# Side-chain changes in a nanobody against a DUF5678 protein

The target was a bacterial DUF5678 domain-containing protein: MRDSRWDPADTVKCEQIWKEYQQQHDLSARYGQTAGIDPKTGRIWFGESIRDVVNQREAEGLKSPLFFERVGHETYYLKGGRR

The binder was a nanobody (VHH), starting from this sequence: QLQLQESGPGLVKPSETLSLTCTVSGGSVSTGGYFWGWIRQPPGKGLEWIGHILSSGIAFYNPSLENRVTISVDTSKNQFSLKLSSVTAADTAVYYCARSPVASSDYDHRGQGTLVTVSS

Computed backbone of the complex, before any changes:
């Protein structure tokens, strides 16, 4: 039996996972991609869009909610904009 | 070359705690972007994910085991460990330690495995 609710703590956990991953990896080749993070496993998927990430998850038989971020969003154009 | 080696008792009595250590050589448990994890294979069954830990100490567990499992990392010894409490015969399995990138469904390194038998 699974609790499928999204807790505020899940968001905080995923933000921490994403922050740590970005500090430890060169993501320049993935700039503009979408990252999806599973709070239950810490696993990350990368895709061209939210739909692409969801499709990858469904191909693995997974449907639980993810935390989504755009690679390079905050540093890409926070100082000059975003797409 | 990165290598992972399990160690610990091969026989554990029911109700006791199963305790295993994975020693990492040729690399560091402090390397970010990897899960350091434990999987097991009970006799005649497929592989079961137990859980894994990031070098920062954030751990994730299989929900079916999470009330009985603790995974920890000891960077000073370049090791990570598994404790599984209140074992029964159902916990008899070959236990493997493994590393996987956080962005991958696959382990890129795995130990050779150690059989742990739960028996009175």
């Amino acid at each position: 039996m699974r609790d499928s609710r999204w807790d505020p703590a899940d968001t905080v956990k995923c933000e921490q996972i994403w922050k740590e991953y970005q500090q430890q990896h060169d993501l320049s080749a993935r700039y503009g991609q979408t990252a999806g993070i599973d709070p239950k496993t810490g696993r990350i998927w990368f895709g061209e869009s939210i739909r692409d990430v969801v499709n990858q998850r469904e191909a693995e038989g997974l449907k639980s909610p993810l935390f989504f971020e755009r690679v390079g969003h905050e540093t890409y154009y926070l100082k000059g904009g975003r797409r | 070359q990165l290598q992972l080696q399990e160690s610990g008792p091969g026989l554990v009595k029911p109700s006791e705690t199963l305790s295993l250590t994975c020693t990492v050589s040729g690399g560091s448990v402090s390397t970010g972007g990897y899960f350091w994890g434990w999987i097991r294979q009970p006799p005649g069954k497929g592989l079961e994910w137990i859980g894994h830990i990031l070098s920062s100490g954030i751990a994730f567990y299989n929900p079916s085991l999470e009330n009985r499992v603790t995974i920890s990392v000891d960077t000073s010894k370049n090791q990570f460990s598994l404790k599984l409490s209140s074992v029964t015969a159902a916990d008899t399995a070959v236990y493997y330690c493994a590393r996987s990138p956080v962005a991958s469904s696959d382990y890129d390194h795995r130990g050779q495995g150690t059989l742990v038998t739960v028996s009175s």

The target site combined a helical face (Lys13 to Gln24), a loop (Pro39 to Thr41) and the following strand (Gly42 to Phe46), with His25 and Glu60 nearby. The binder's CDR2 met the helix and loop, Phe35 of its CDR1 rested on target Gly42 and Arg43, and its CDR3 lay against the strand. Numbering is sequential along each chain and follows no antibody scheme.

All structures and outcomes were computed, and none was confirmed by experiment. Each variant was compared with the parent sequence, meaning the best design at that point.

## Isoleucine in place of Gly32

Gly32, in the binder's CDR1, only grazed target Gln24 and His25. Isoleucine here was predicted to be deleterious and was not kept. The variant could not be placed reliably on the target, so contacts offered no explanation, though the loop may favor glycine's flexibility.

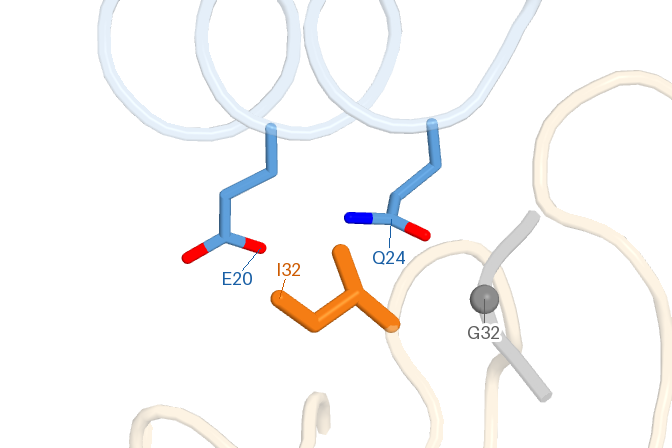
Isoleucine (orange) in place of Gly32 (gray), with target Glu20 and Gln24 in blue. Only one of the repeated predictions is pictured each time, with dashes for its possible hydrogen bonds; the discussion ignores those that don't recur across predictions.

## Valine in place of Ser105

The binder's Ser105, in CDR3, lay just within reach of target Arg43 and Glu60. The change to valine was predicted to be deleterious, and serine stayed. Valine did pack against target Arg43, so the contacts did not explain the loss.

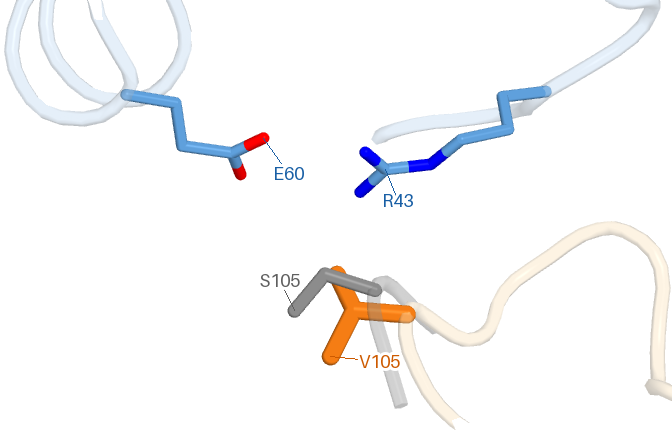
Valine in place of Ser105, beside target Arg43 and Glu60.

## Lysine in place of Leu54 and glutamine in place of Phe60

In the binder's CDR2, Leu54 brushed target Glu20, while Phe60 covered target Ile17, Lys40, Thr41 and Gly42. Lysine and glutamine together were predicted to be strongly deleterious and were dropped. No dependable pose emerged. Exchanging a well-packed ring for a polar amide was a plausible cause, although lysine may have contributed.

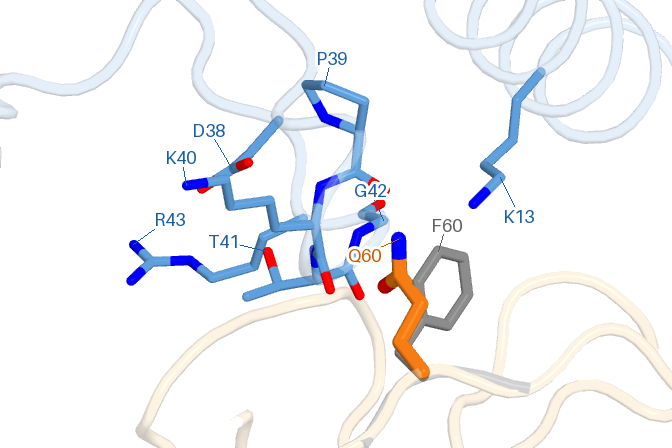
Glutamine in place of Phe60, laid onto the parent's pose near target Lys13 and Asp38 to Arg43.

## Tyrosine in place of Ser56 and tryptophan in place of Val102

Binder Ser56, in CDR2, hydrogen-bonded to target Glu20. Binder Val102, in CDR3, packed against target Tyr21 and Ile44 and shared a backbone hydrogen bond with the latter. Predicted to be deleterious, the aromatic pair was set aside. The binding geometry became uncertain, perhaps because one or both rings were too bulky.

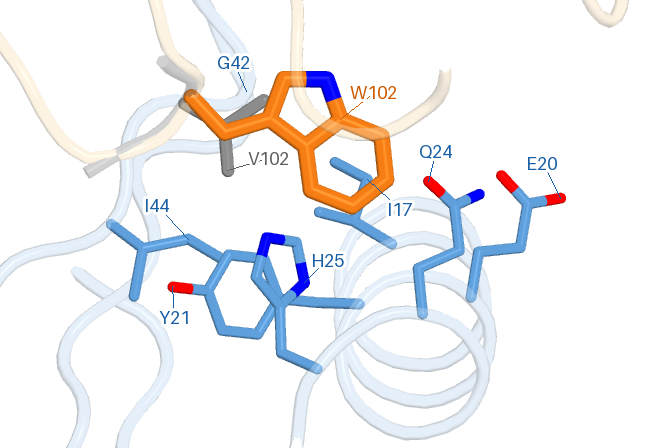
Tryptophan in place of Val102, with target residues including Ile17, Tyr21 and Ile44.

## Leucine in place of Phe60

Leucine replaced the binder ring that lay across target Ile17 and Lys40 to Gly42. The change was predicted to be neutral, and the parent sequence kept phenylalanine. Leucine held on to target Lys40, Thr41 and Gly42, while binder Ile58 took over the contact with target Ile17. A sizeable hydrophobic side chain apparently sufficed without being aromatic.

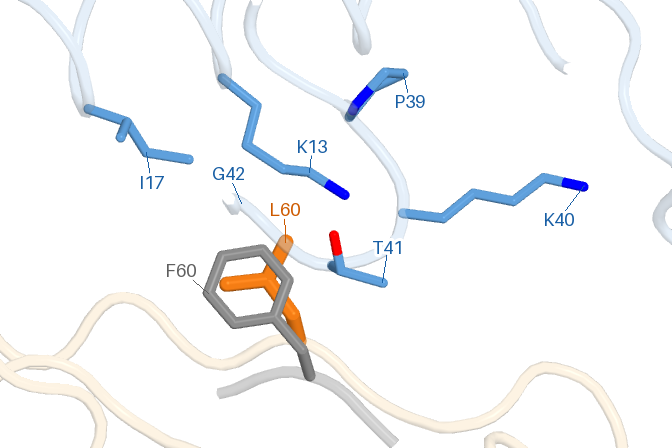
Leucine in place of Phe60, with target Lys13, Ile17 and Pro39 to Gly42.

## Asparagine in place of His52

His52, in the binder's CDR2, formed a hydrogen bond to the backbone of target Thr41. Asparagine was predicted to be strongly deleterious, so histidine remained. The complex had no trustworthy pose. Asparagine can also form hydrogen bonds, but it is shorter and may not have reached a backbone partner with little freedom to move.

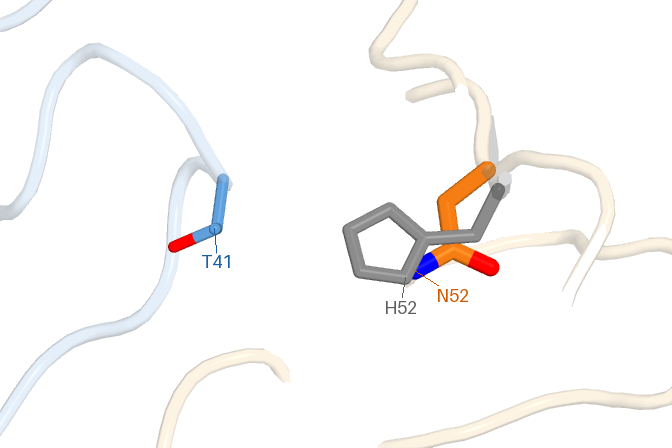
Asparagine in place of His52, next to target Thr41.

## Alanine in place of Phe60

This change left only a methyl group where the binder's ring had met target Ile17 and Lys40 to Gly42. It was predicted to be strongly deleterious and was discarded. The binder's placement was uncertain, but the contrast with leucine suggested that this position needed enough nonpolar bulk to cover the target loop.

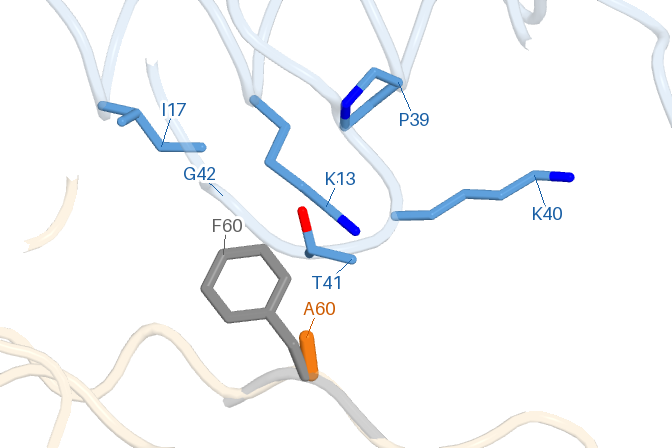
Alanine in place of Phe60, laid onto the parent's pose beside target Ile17 and Pro39 to Gly42.

## Tyrosine in place of Phe60 and isoleucine in place of Val102

Binder Phe60, against target Ile17 and Lys40 to Gly42, gained a hydroxyl, and binder Val102, against target Tyr21 and Ile44, gained a carbon. The combination was predicted to be strongly deleterious and was not retained. No reliable pose remained. The hydroxyl may have lacked a partner, or isoleucine may have fitted poorly; the two effects could not be separated.

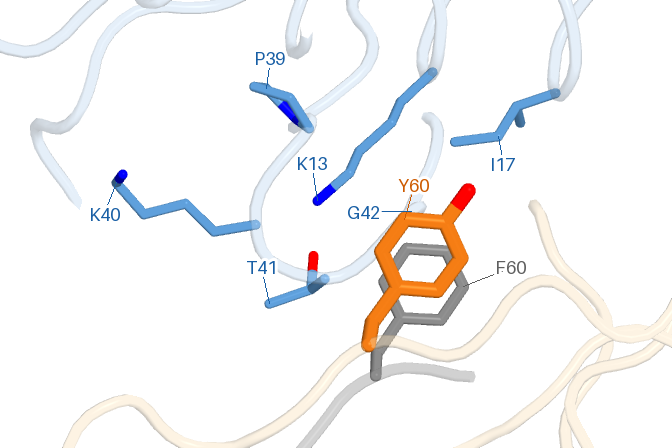
Tyrosine in place of Phe60, near target Lys13, Ile17 and Pro39 to Gly42.

## Threonine in place of Ala103

Ala103, in the binder's CDR3, rested on target Phe46. Threonine was predicted to be strongly beneficial, and this variant became the parent sequence. The contact with target Phe46 persisted, and binder Phe35 now also reached target Thr41. The somewhat larger, branched side chain may have seated CDR3 better on the strand and drawn neighboring residues closer.

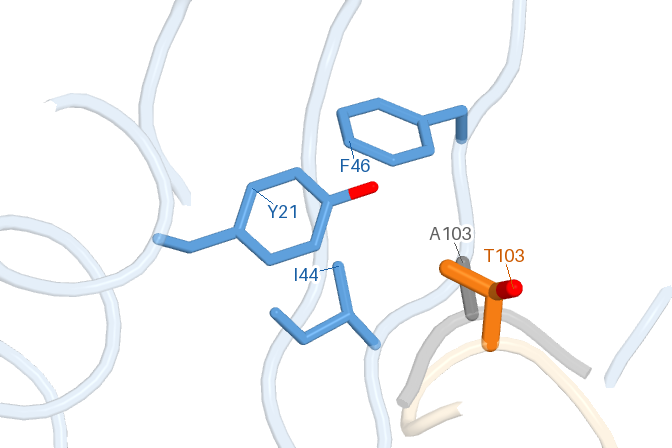
Threonine in place of Ala103, with target Tyr21, Ile44 and Phe46.

## Methionine in place of Val102 and proline in place of Ser105

Binder Val102 sat against target Tyr21 and Ile44, while binder Ser105 skimmed target Arg43. Methionine and proline together were predicted to be beneficial, and both entered the parent sequence. Met102 preserved valine's packing and backbone bond with target Ile44, and added a hydrogen bond from its backbone to target Arg43. Pro105 lay against that same arginine. A flexible side chain and a stiffer loop could each have helped.

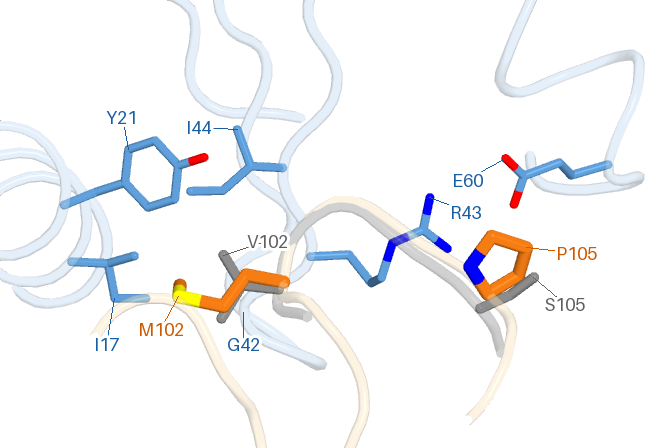
Methionine in place of Val102 and proline in place of Ser105, with target Tyr21, Arg43, Ile44 and Glu60.

## Threonine in place of both Ile58 and Ser104

The binder's Ile58, in CDR2, leaned on target Gln16, and its Ser104, in CDR3, made slight contact with target Arg43. The two threonines were predicted to be deleterious and were left out. Thr58 had no stable target contact, Thr104 remained peripheral, and binder Met102 lost its bond to target Arg43. Reduced nonpolar surface against the helix may have been part of the cost.

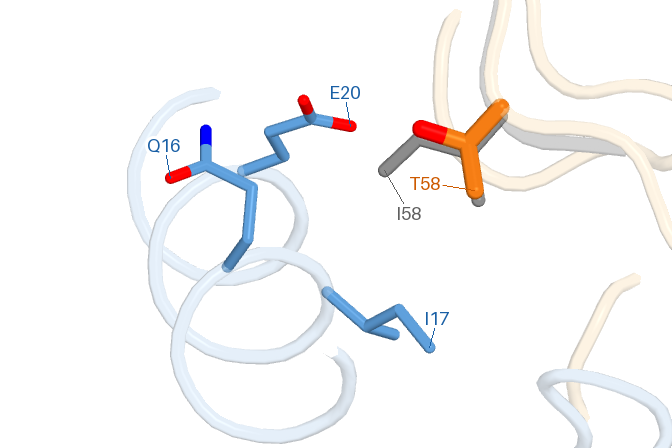
Threonine in place of Ile58, beside target Gln16, Ile17 and Glu20.

## Aspartate in place of Met102 and glycine in place of Ser104

Binder Met102 packed against target Tyr21 and Ile44 and bonded to target Arg43, which binder Ser104 only grazed. This variant was predicted to be strongly deleterious, leaving the parent sequence unchanged. Asp102 still met target Tyr21 and kept the backbone bond with Ile44, but lost the Ile44 packing and the Arg43 bond. Binder Phe35 also left target Thr41. A charge on a nonpolar patch was probably costly, and glycine may have loosened the loop.

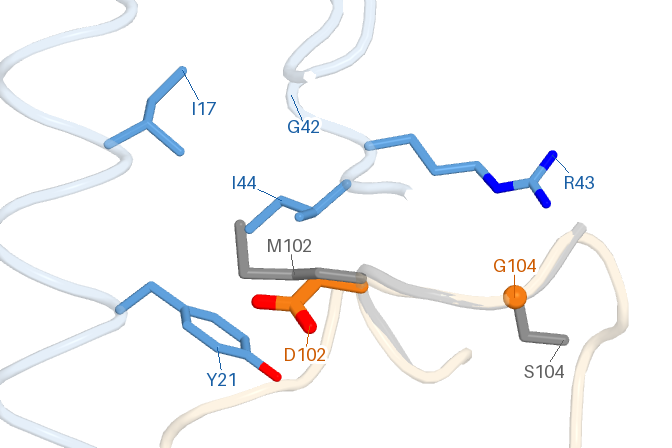
Aspartate in place of Met102 and glycine in place of Ser104, near target Tyr21, Arg43 and Ile44.

## Glutamine in place of Met102

A polar side chain of similar length replaced the binder's methionine against target Tyr21 and Ile44. The effect was predicted to be neutral, and methionine stayed. Gln102 kept both packing contacts and the backbone bond with target Ile44, trading the bond to target Arg43 for one to the backbone of target Gly42. Binder Thr103 gained contact with target Tyr21. Polarity seemed acceptable in a long, flexible, uncharged side chain.

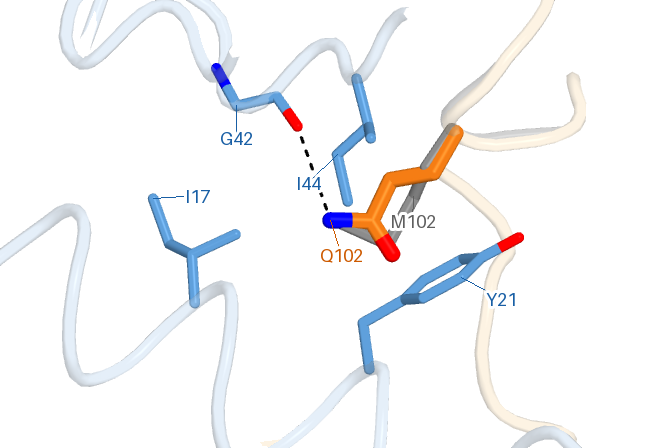
Glutamine in place of Met102, among target Ile17, Tyr21, Gly42 and Ile44.

## Valine in place of Gly33 and arginine in place of Thr103

The backbone of binder Gly33, in CDR1, hydrogen-bonded to target Gln24, and binder Thr103 lay on target Ile44 and Phe46. The double change was predicted to be deleterious and was not adopted. Val33 packed against target Gln24 and His25 without that bond. Arg103 met target Tyr21 and Phe46 and bonded through its backbone to target Arg43, but came close to target Arg30.

Binder Ile58 and Ala59 gained contacts with target Lys13, whereas binder Phe35 lost target Thr41 and binder Met102 lost its bond to target Arg43. These losses and repulsion between like charges may have outweighed the gains.

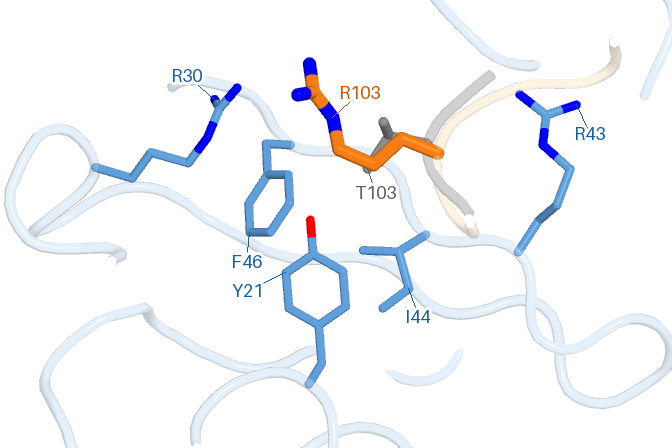
Arginine in place of Thr103, with target Tyr21, Arg30, Arg43 and Phe46.

## Isoleucine in place of both Gly32 and Met102

Binder Gly32 lightly touched target Gln24 and His25, while binder Met102 engaged target Tyr21, Arg43 and Ile44. Predicted to be strongly deleterious, the pair went no further. Ile32 packed against target Gln24, and binder Leu54 reached target Ile17. Ile102 kept methionine's contacts except the bond to target Arg43, and binder Thr103 came away from target Phe46. Isoleucine's shape may have shifted CDR3, but the Gly32 change had already been unfavorable alone.

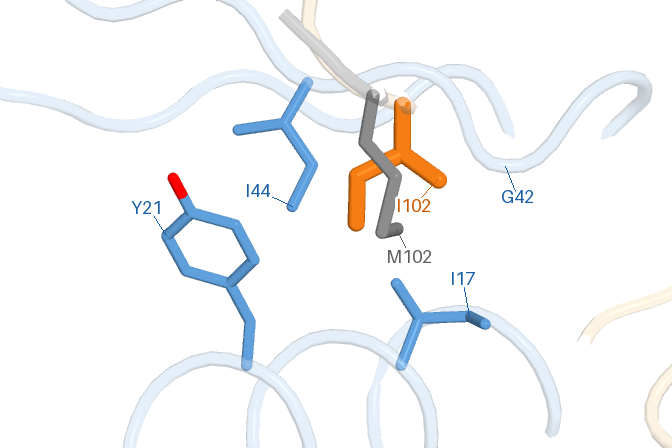
Isoleucine in place of Met102, with target Ile17, Tyr21, Gly42 and Ile44.

## Asparagine in place of Pro105

The ring of binder Pro105 rested against target Arg43. Asparagine was predicted to be deleterious, and proline was retained. Asn105 hardly reached that arginine, and binder Met102 lost its bond to it, although binder Ile58 and Thr103 picked up target Lys13 and Tyr21, respectively. Since valine had also packed here without benefit, proline's value may have lain in restraining the backbone.

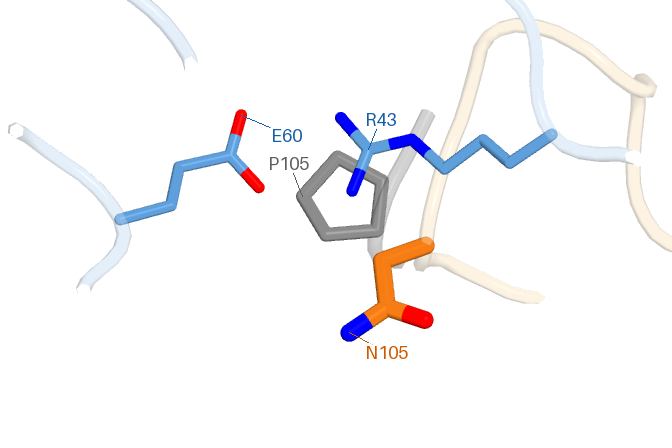
Asparagine in place of Pro105, beside target Arg43 and Glu60.

## Valine in place of Ile58 and tyrosine in place of Thr103

This variant shortened binder Ile58, which touched target Gln16, and enlarged binder Thr103, which touched target Ile44 and Phe46. It was predicted to be strongly deleterious and was dropped. Val58 only brushed target Lys13 and Gln16, and Tyr103 held target Phe46 alone. Binder Phe35 lost target Thr41, and binder Met102 its bond to target Arg43. The large ring may have displaced CDR3 while valine weakened the helix contact.

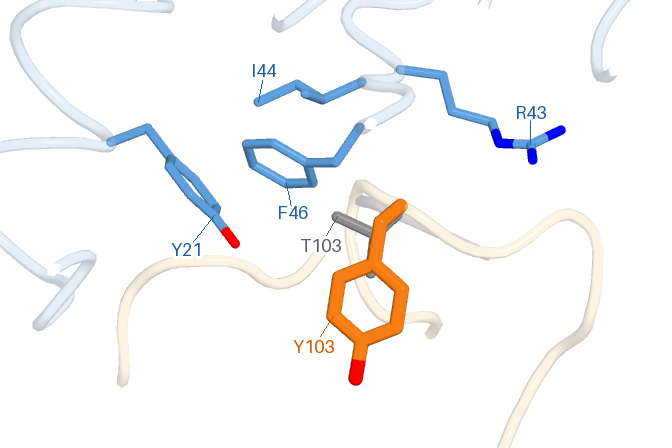
Tyrosine in place of Thr103, near target Tyr21, Arg43, Ile44 and Phe46.

## Alanine in place of Thr103

Binder Thr103, lying on target Ile44 and Phe46, was returned to alanine. The reversal was predicted to be deleterious, so threonine stayed. Ala103 made only glancing contact with target Tyr21, Ile44 and Phe46. The binder again lost the Phe35 contact with target Thr41 and the Met102 bond to target Arg43, supporting the inference that threonine helped position its neighbors.

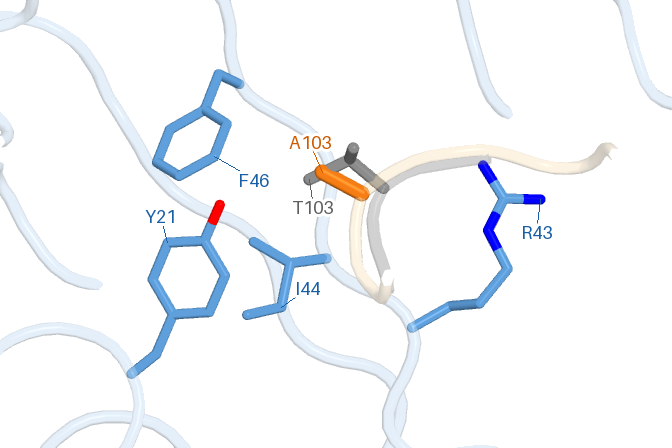
Alanine in place of Thr103, with target Tyr21, Arg43, Ile44 and Phe46.

## Alanine in place of Gly32 and asparagine in place of Thr103

Binder Gly32 sat at the fringe of target Gln24 and His25, and binder Thr103 covered target Ile44 and Phe46. Together the changes were predicted to be deleterious, and neither was kept. Ala32 packed against target Gln24, but Asn103 merely skimmed target Tyr21, Arg43 and Ile44, and binder Met102 lost its bond to target Arg43. An amide probably suited this nonpolar patch less than threonine's methyl group, though alanine may have shared the cost.

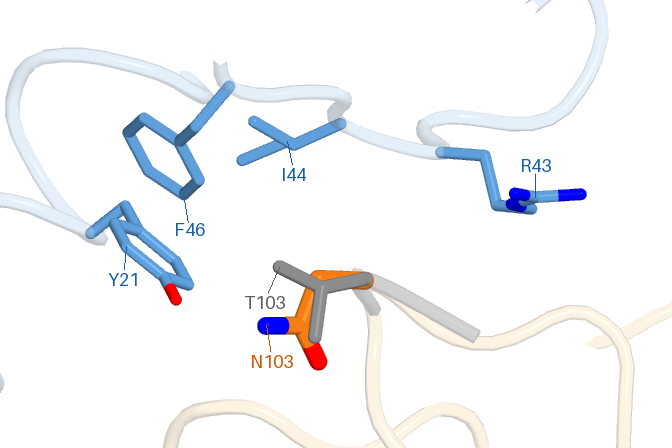
Asparagine in place of Thr103, beside target Tyr21, Arg43, Ile44 and Phe46.

## The resulting design and the target's preferences

The best design overall had this sequence: QLQLQESGPGLVKPSETLSLTCTVSGGSVSTGGYFWGWIRQPPGKGLEWIGHILSSGIAFYNPSLENRVTISVDTSKNQFSLKLSSVTAADTAVYYCARSPMTSPDYDHRGQGTLVTVSS

It carried methionine in place of Val102, threonine in place of Ala103 and proline in place of Ser105. Together these CDR3 changes were predicted to be strongly beneficial relative to the start, and the interface was modelled with confidence.

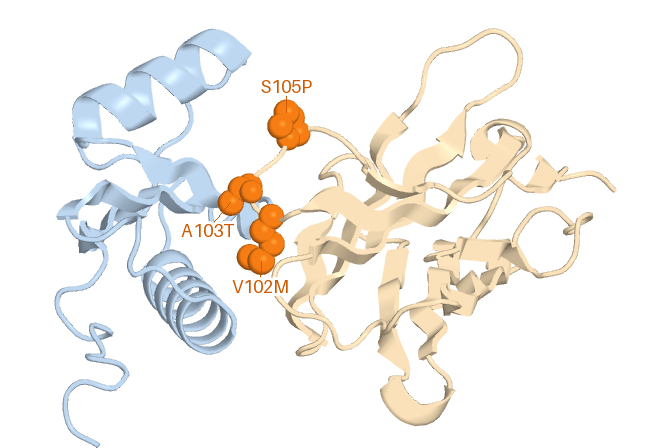
The whole final complex, with the target pale blue, the binder pale orange and the side chains that differ from the start as orange spheres.

Along the target strand, the predictions favored a CDR3 that paired its backbone with target Ile44. Binder position 102 did best with a long, flexible, uncharged side chain, methionine or glutamine, against target Tyr21 and Ile44. Compact threonine suited position 103, over target Ile44 and Phe46, and proline suited 105, against target Arg43.

At the target loop, the predictions favored histidine at binder position 52, bonding to the backbone of target Thr41, and a large hydrophobic residue at 60, either phenylalanine or leucine. The best design also kept Phe35 on target Thr41 to Arg43, and Gly33, Ser56 and Ile58 against the helix, though none of these was changed alone.

The predictions argued against isoleucine at binder position 32, asparagine at 52, alanine at 60 or 103, and valine or asparagine at 105. With less certainty, because the evidence came from paired changes, they also disfavored smaller residues at 58, polar groups at 60, aspartate, isoleucine or tryptophan at 102, and arginine, tyrosine or asparagine at 103.